# Redesigning a Minibinder Surface for a Ubiquitin-like Domain

The target is a ubiquitin-like domain-containing protein from Euteleostomi.

Target sequence: MQLTVKFLTGEHYAFSVNPSMTVTELKSQIEQKTGVSKCQQKMAVQQNGHTMELEDRRRLSDYNISEQSTVMLVVKEEQPMQIFLKNDKGVTHTYTVHPSETVRNFKEKVQQQERVPIDQQRLVYEGKQLEDGHKLCDYNIQPESTIFLLLRLRGGSSSY

Starting binder, a 64-residue minibinder: SNAAKRVIRLIRKYKNFFRVQGMLDEDTEIQFDLYFSLAENGEVTEKTFEKAAKERYEQFKKEQ

Modelled complex:
């Protein structure tokens, strides 16, 4: 079915969706089409005369969304946050980042401060390796949390 | 906070302005509800909200 997403500015976009799709999956389509980060998207519909906010873990079917439904979207102001990086020598440094910052851009900051080339960086948060092509907020990184810098073989081959 | 109160007053001012201009419909009321919620949580600034509201008004004027 087709769903319309409308911004306060008057811009609107159509998306091909299905009822079993999660709100997170819809946010990914919106990000791909508009460039607005998933973590900055706040959405709602009107249901039975009430504004119902769309929650990430819910499915579109939970909100009775149909072809005639319009989803309203507003863009949250993100705040910079401080996070810690514990490097391969056990030294901890503080970084100021934006949640919607790309992993690639963060690795560039790490290269400058830790003097570790990007292709040698293995960044780990809560057991997950941070991958290029994603944003810090995709990993639910919290303020004041710690990311670990490990080293890997040049060229990205995983041999250890 | 005082910053949140200022943003809330600004959102209310624009909601009334949109109403007077004939710009306030069901869709726009939902968007204002979301902005009030953002303001209460410190997730929108006066600058960011006012930019979006002014863009909508400029678009509305072009549609006239």
């Amino acid at each position: 079915m087709q769903l319309t997403v409308k911004f306060l500015t008057g811009e609107h976009y159509a998306f091909s969706v299905n009822p079993s799709m999660t709100v997170t999956e819809l946010k990914s389509q919106i990000e791909q089409k508009t460039g607005v980060s998933k973590c900055q998207q706040k959405m709602a519909v009107q249901q039975n005369g009430h504004t119902m906010e769309l929650e990430d873990r819910r499915r579109l079917s939970d909100y009775n969304i149909s072809e005639q439904s319009t989803v309203m979207l507003v863009v949250k102001e993100e705040q910079p946050m401080q996070i810690f990086l514990k490097n391969d020598k056990g030294v901890t440094h503080t970084y100021t980042v934006h949640p919607s910052e790309t992993v690639r851009n963060f690795k560039e900051k790490v290269q400058q401060q830790e003097r570790v080339p990007i292709d040698q960086q293995r960044l780990v948060y809560e057991g997950k390796q941070l991958e290029d092509g994603h944003k810090l907020c995709d990993y639910n990184i919290q303020p004041e949390s710690t990311i670990f810098l490990l080293l890997r073989l040049r060229g990205g081959s995983s041999s250890y | 906070s005082n910053a949140a109160k200022r943003v809330i007053r600004l959102i209310r001012k624009y909601k009334n302005f949109f109403r007077v201009q004939g710009m306030l419909d069901e869709d726009t009321e939902i968007q204002f509800d979301l902005y009030f919620s953002l303001a209460e949580n410190g997730e929108v600034t006066e600058k960011t909200f006012e930019k979006a509201a002014k863009e909508r008004y400029e678009q509305f004027k072009k549609e006239q």

Every structure and every binding outcome described here is computed by a prediction model; none has been measured in the laboratory.

## 1. D27W

As a result of the D27W substitution, predicted affinity decreases, and the parent sequence stays as it was. Binder residue D27 lies on helix 2, where it forms a salt bridge with target K6 and packs against target M72. The model finds no dependable placement for W27. A likely reason is that tryptophan, though large and aromatic, carries no negative charge to pair with the lysine.

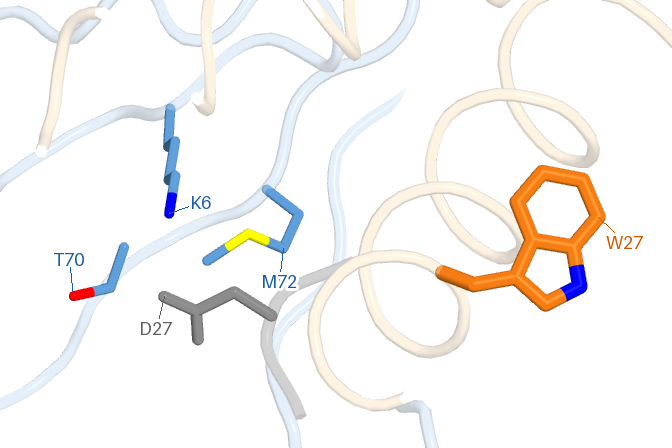
Close-up of D27W, with the variant laid onto the earlier design's pose: old side chain gray, new one orange, and target residues K6, T70 and M72 blue. The close-ups each come from a single predicted structure, whose polar contacts are dashed; the description keeps to bonds found in a majority of the models.

## 2. L34I

If L34I were made, binding of this binder to the target would probably be compromised; the parent sequence is retained. Binder L34, on helix 2, packs against target K42, M43, A44 and V74. Isoleucine is equally greasy and has the same number of atoms, but its branch sits closer to the backbone. The position of I34 is left unresolved by the model, so the loss may reflect shape rather than polarity.

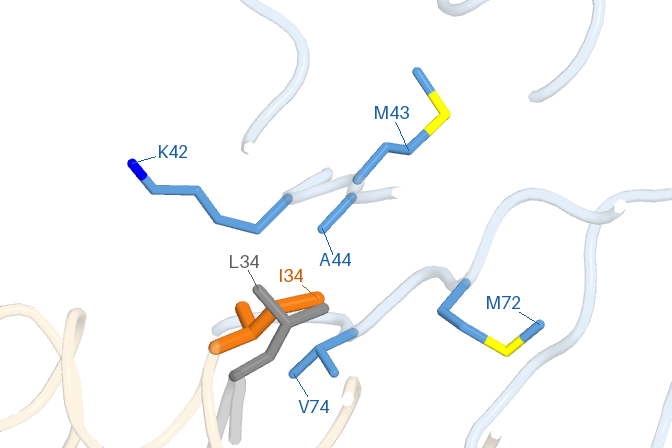
Close-up of L34I beside target residues K42, M43, A44, M72 and V74.

## 3. L38Y

Benchmarked against the parent sequence, the L38Y mutant is predicted to rank lower for binding and is not carried forward. Binder L38, further along helix 2, packs on target K42, V74 and K76, and Y38 touches the same three residues. Elsewhere, binder D33 no longer packs on target T51. The contact lists therefore account poorly for the decline; the larger, partly polar tyrosine may simply fit less well than leucine.

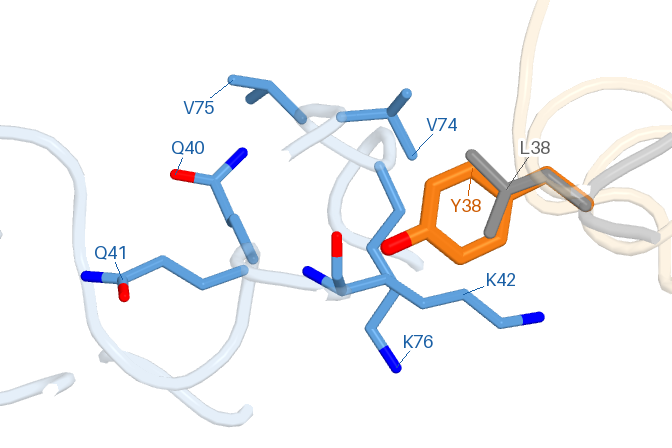
Close-up of L38Y, with target residues Q40, Q41, K42, V74, V75 and K76.

## 4. D25Q

Quality check passed; for the D25Q mutant, the predicted affinity flag points down, and by a large margin. The parent sequence is unchanged. Binder D25 sits in the loop just before helix 2 and has no steady contact with the target, while Q25 has no reliably predicted position. The substitution removes a negative charge, but the contacts do not explain why the predicted cost is so large.

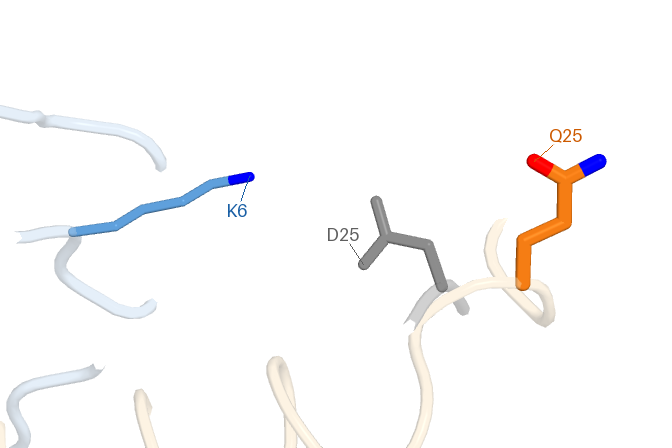
Close-up of D25Q, with the variant laid onto the earlier design's pose near target residue K6.

## 5. R56E

As a result of the R56E substitution, predicted affinity decreases sharply, so R56 remains in the parent sequence. This binder residue is on helix 3, where it packs against target L8 and T9. Glutamate is shorter and reverses the charge, and the model cannot place it with confidence. Since the arginine's listed contacts are packing rather than a salt bridge, the loss may come partly from reduced reach and bulk.

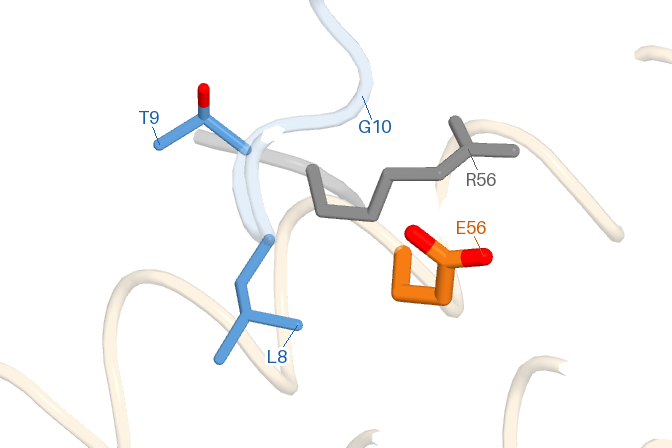
Close-up of R56E, showing target residues L8, T9 and G10.

## 6. I30K

If I30K were made, binding of this binder to the target would probably be compromised, and the parent sequence keeps its isoleucine. Binder I30, on helix 2, packs on target A44, Q46 and M72. K30 keeps only the contact with Q46. The change also coincides with the loss of binder D33's hydrogen bond and packing to target T51, and of binder L34's packing on target M43. A charged lysine is probably a poor substitute for a greasy side chain beside A44 and M72.

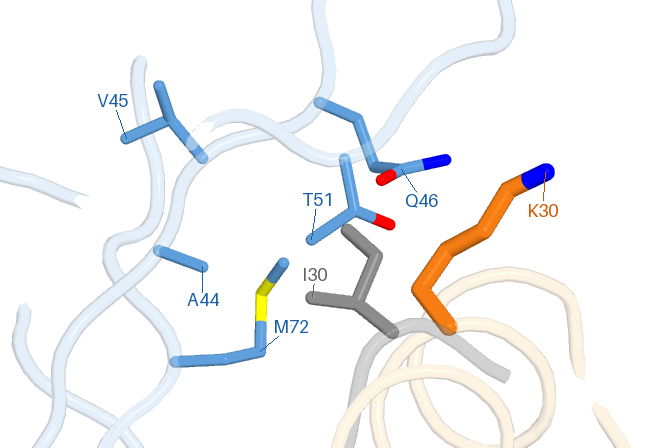
Close-up of I30K among target residues A44, V45, Q46, T51 and M72.

## 7. R56F

Benchmarked against the parent sequence, the R56F mutant is predicted to rank about equally for binding; it is not adopted. On binder helix 3, R56 packs on target L8 and T9, whereas F56 keeps only L8. Binder Q31 gains packing on target F7, while binder D33 loses its packing on target T51. Phenylalanine has no charge, so its tolerance suggests that bulk against L8 can stand in for arginine here, which glutamate does not supply.

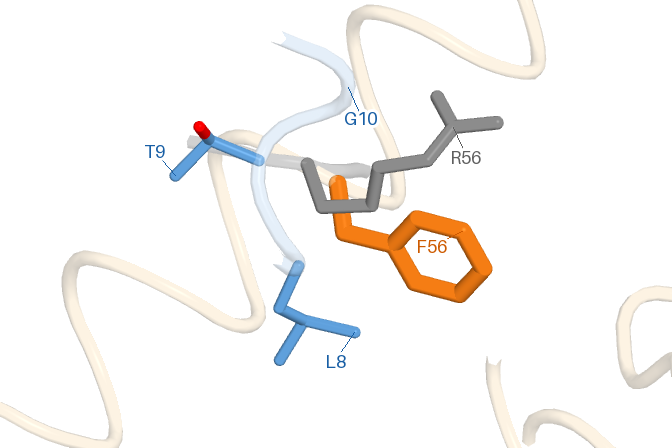
Close-up of R56F, showing target residues L8, T9 and G10.

## 8. T45R

Quality check passed; for the T45R mutant, the predicted affinity flag is flat, and the parent sequence is kept. Binder T45 lies in the loop before helix 3 and packs on target E77. R45 does the same. Binder F49 and A52 also gain packing on target L8. Arginine and glutamate carry opposite charges, yet the model reports no salt bridge between them, which may be why the longer side chain brings no predicted benefit.

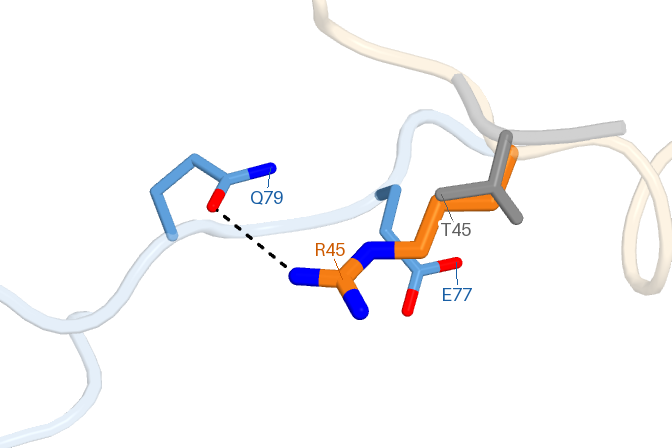
Close-up of T45R near target residues E77 and Q79.

## 9. A53R

As a result of the A53R substitution, predicted affinity decreases, and A53 is retained. This binder residue on helix 3 makes only marginal contact with target L8, and R53 does no better. The contacts do not explain the decline. At most, one can infer that a long, charged side chain is less welcome at this position than a small, neutral one.

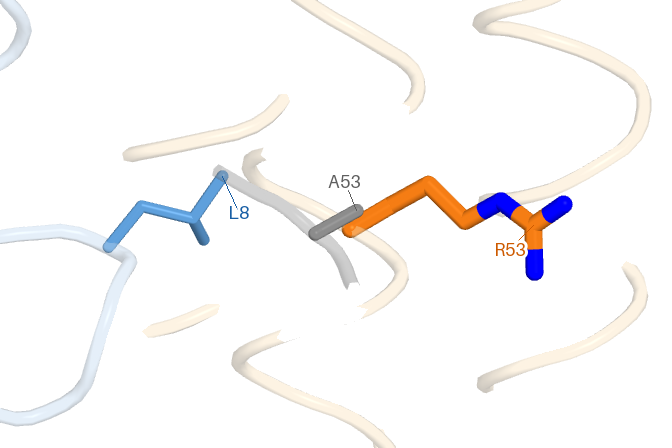
Close-up of A53R near target residue L8.

## 10. Q31R

If Q31R were made, binding of this binder to the target would probably be compromised, so the parent sequence holds on to Q31. From binder helix 2, the side chain of Q31 hydrogen-bonds to the backbone of target K6 and F7, and packs on target L8 and M72. No trustworthy placement emerges for R31. Arginine adds a positive charge close to positively charged K6, and repulsion between them is a plausible cause.

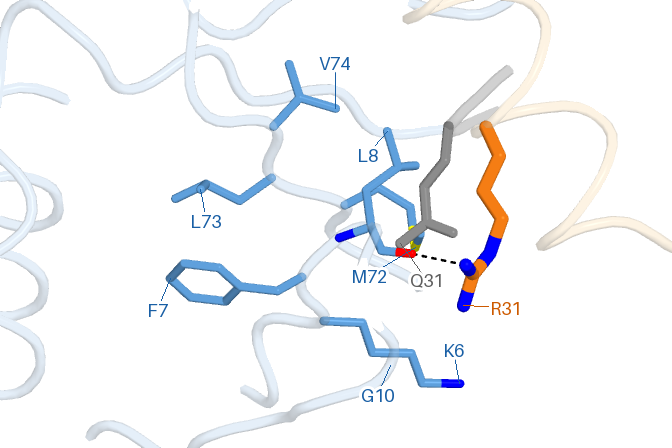
Close-up of Q31R among target residues K6, F7, L8, G10, M72, L73 and V74.

## 11. I30V

Benchmarked against the parent sequence, the I30V mutant is predicted to rank far higher for binding, and V30 enters the parent sequence. The isoleucine on binder helix 2 packs on target A44, Q46 and M72; the valine keeps all three contacts and adds target V45. Binder T45 also gains hydrogen bonds to target E77, through both its backbone and its side chain. Valine is smaller by one carbon but still greasy, so it may suit this surface better, although the size of the predicted gain is more than the contacts alone make obvious.

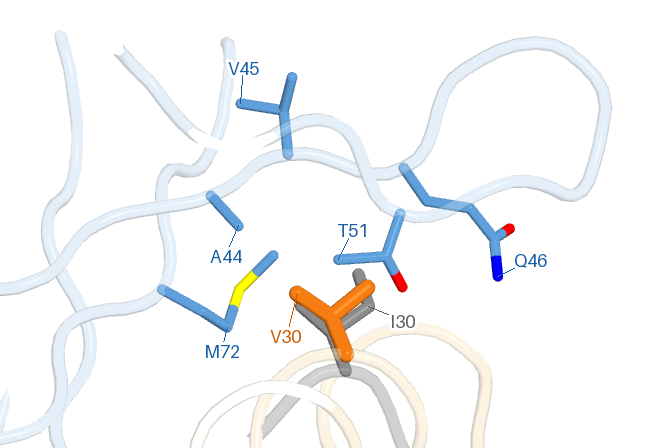
Close-up of I30V among target residues A44, V45, Q46, T51 and M72.

## 12. A52I

Quality check passed; for the A52I mutant, the predicted affinity flag is up, and I52 joins V30 in the parent sequence. Binder A52, on helix 3, comes only just within reach of target L8 and T9. I52 packs properly on L8, while binder E55 loses its packing on target T9. The larger greasy side chain probably gives L8 a better partner, outweighing that loss.

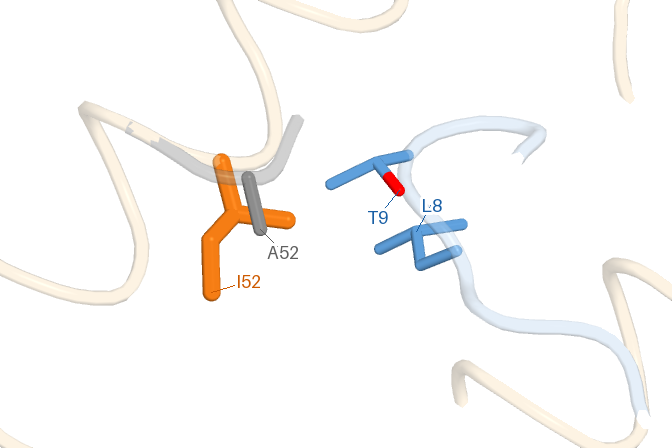
Close-up of A52I beside target residues L8 and T9.

## 13. Q31H

As a result of the Q31H substitution, predicted affinity increases, and H31 is carried forward with V30 and I52. On binder helix 2, Q31 hydrogen-bonds through its side chain to the backbone of target K6 and F7 and packs on target L8 and M72. The side chain of H31 bonds instead to the backbone of K6 and L8, and packs on K6, F7, L8 and M72. Binder E55 regains its packing on target T9. Histidine's polar aromatic ring may combine hydrogen bonding with broader packing, without arginine's full-time charge.

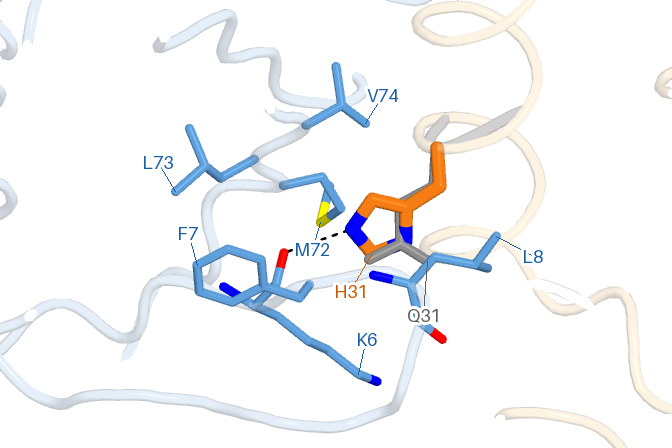
Close-up of Q31H among target residues K6, F7, L8, M72, L73 and V74.

## 14. T45S

If T45S were made, binding of this binder to the target would probably be about the same, and the parent sequence keeps T45. In the loop before binder helix 3, threonine hydrogen-bonds to target E77 through both backbone and side chain, and also packs on it. S45 retains both hydrogen bonds but loses the packing. Serine has the same hydroxyl group without the methyl, so that methyl appears to contribute little.

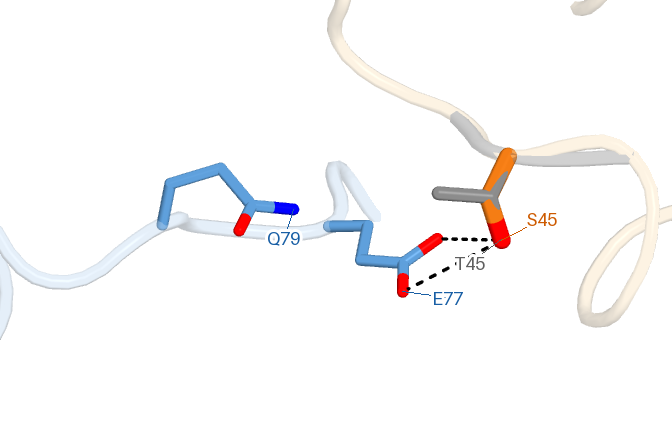
Close-up of T45S near target residues E77 and Q79.

## 15. E26P

Benchmarked against the parent sequence, the E26P mutant is predicted to rank about equally for binding, and E26 stays. This residue, at the start of binder helix 2, packs on target Q46, whereas P26 scarcely reaches it. The flat result suggests that the contact is worth little. Proline is also generally easier to accommodate at the beginning of a helix than in its middle.

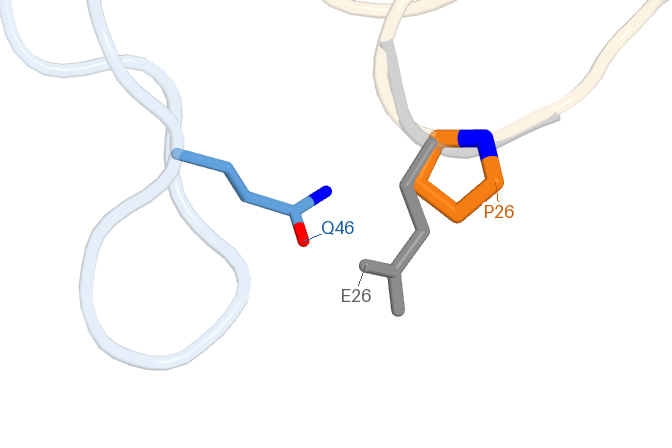
Close-up of E26P near target residue Q46.

## 16. D27Q

Quality check passed; for the D27Q mutant, the predicted affinity flag is flat, and D27 stays in the parent sequence. On binder helix 2, D27 makes a salt bridge to target K6 and packs on target M72. Q27 replaces the salt bridge with a hydrogen bond to K6, keeps M72 and adds packing on target T70. A polar partner for K6 may therefore be enough here, even without a full negative charge.

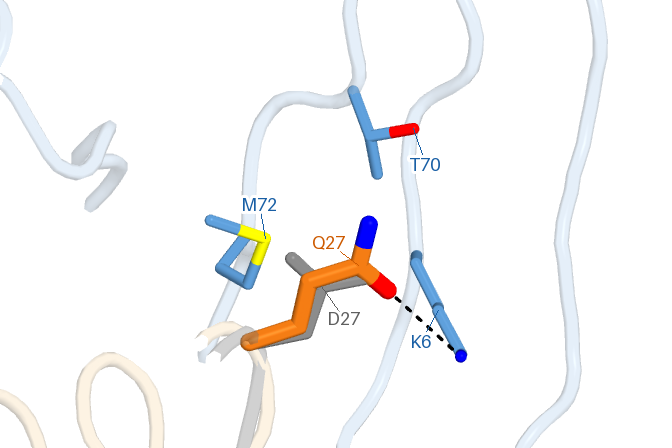
Close-up of D27Q beside target residues K6, T70 and M72.

## The final design

The best design carries three substitutions, I30V, A52I and Q31H, and is predicted to bind far better than the starting binder.

Final sequence: SNAAKRVIRLIRKYKNFFRVQGMLDEDTEVHFDLYFSLAENGEVTEKTFEKIAKERYEQFKKEQ

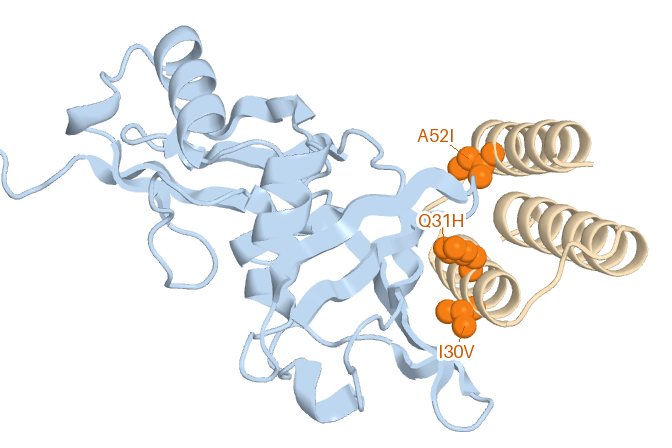
The whole final complex, with the target pale blue, the binder pale orange, and the side chains that differ from the start shown as orange spheres.

## What this target wants from a binder

The predictions favor a binder whose helix 2 carries most of the interface. Its position 30 should be greasy and compact to sit against target A44, Q46 and M72: valine is preferred to isoleucine, and lysine is disfavored. Position 34 favors leucine over isoleucine, and position 38 favors leucine over tyrosine, facing target K42 and V74. Position 27 needs a polar side chain that can engage target K6; aspartate and glutamine serve about equally, tryptophan does not. Position 31 rewards a side chain that both hydrogen-bonds to the target backbone and packs around L8, with histidine ahead of glutamine and arginine behind.

Helix 3 supplies a second patch. Isoleucine at position 52 covers target L8 better than alanine, and position 56 accepts arginine or phenylalanine but not glutamate. The loop before it, with binder T45 meeting target E77, is more forgiving: arginine and serine are both predicted to hold level.

What to avoid, on these predictions, is added positive charge at positions 30, 31 and 53, and the loss of D25, though the contacts leave the penalties at 25 and 53 unexplained. Binder D33, Y35, E43 and T48 also touch the target in the final model, but none was substituted, so their importance remains untested.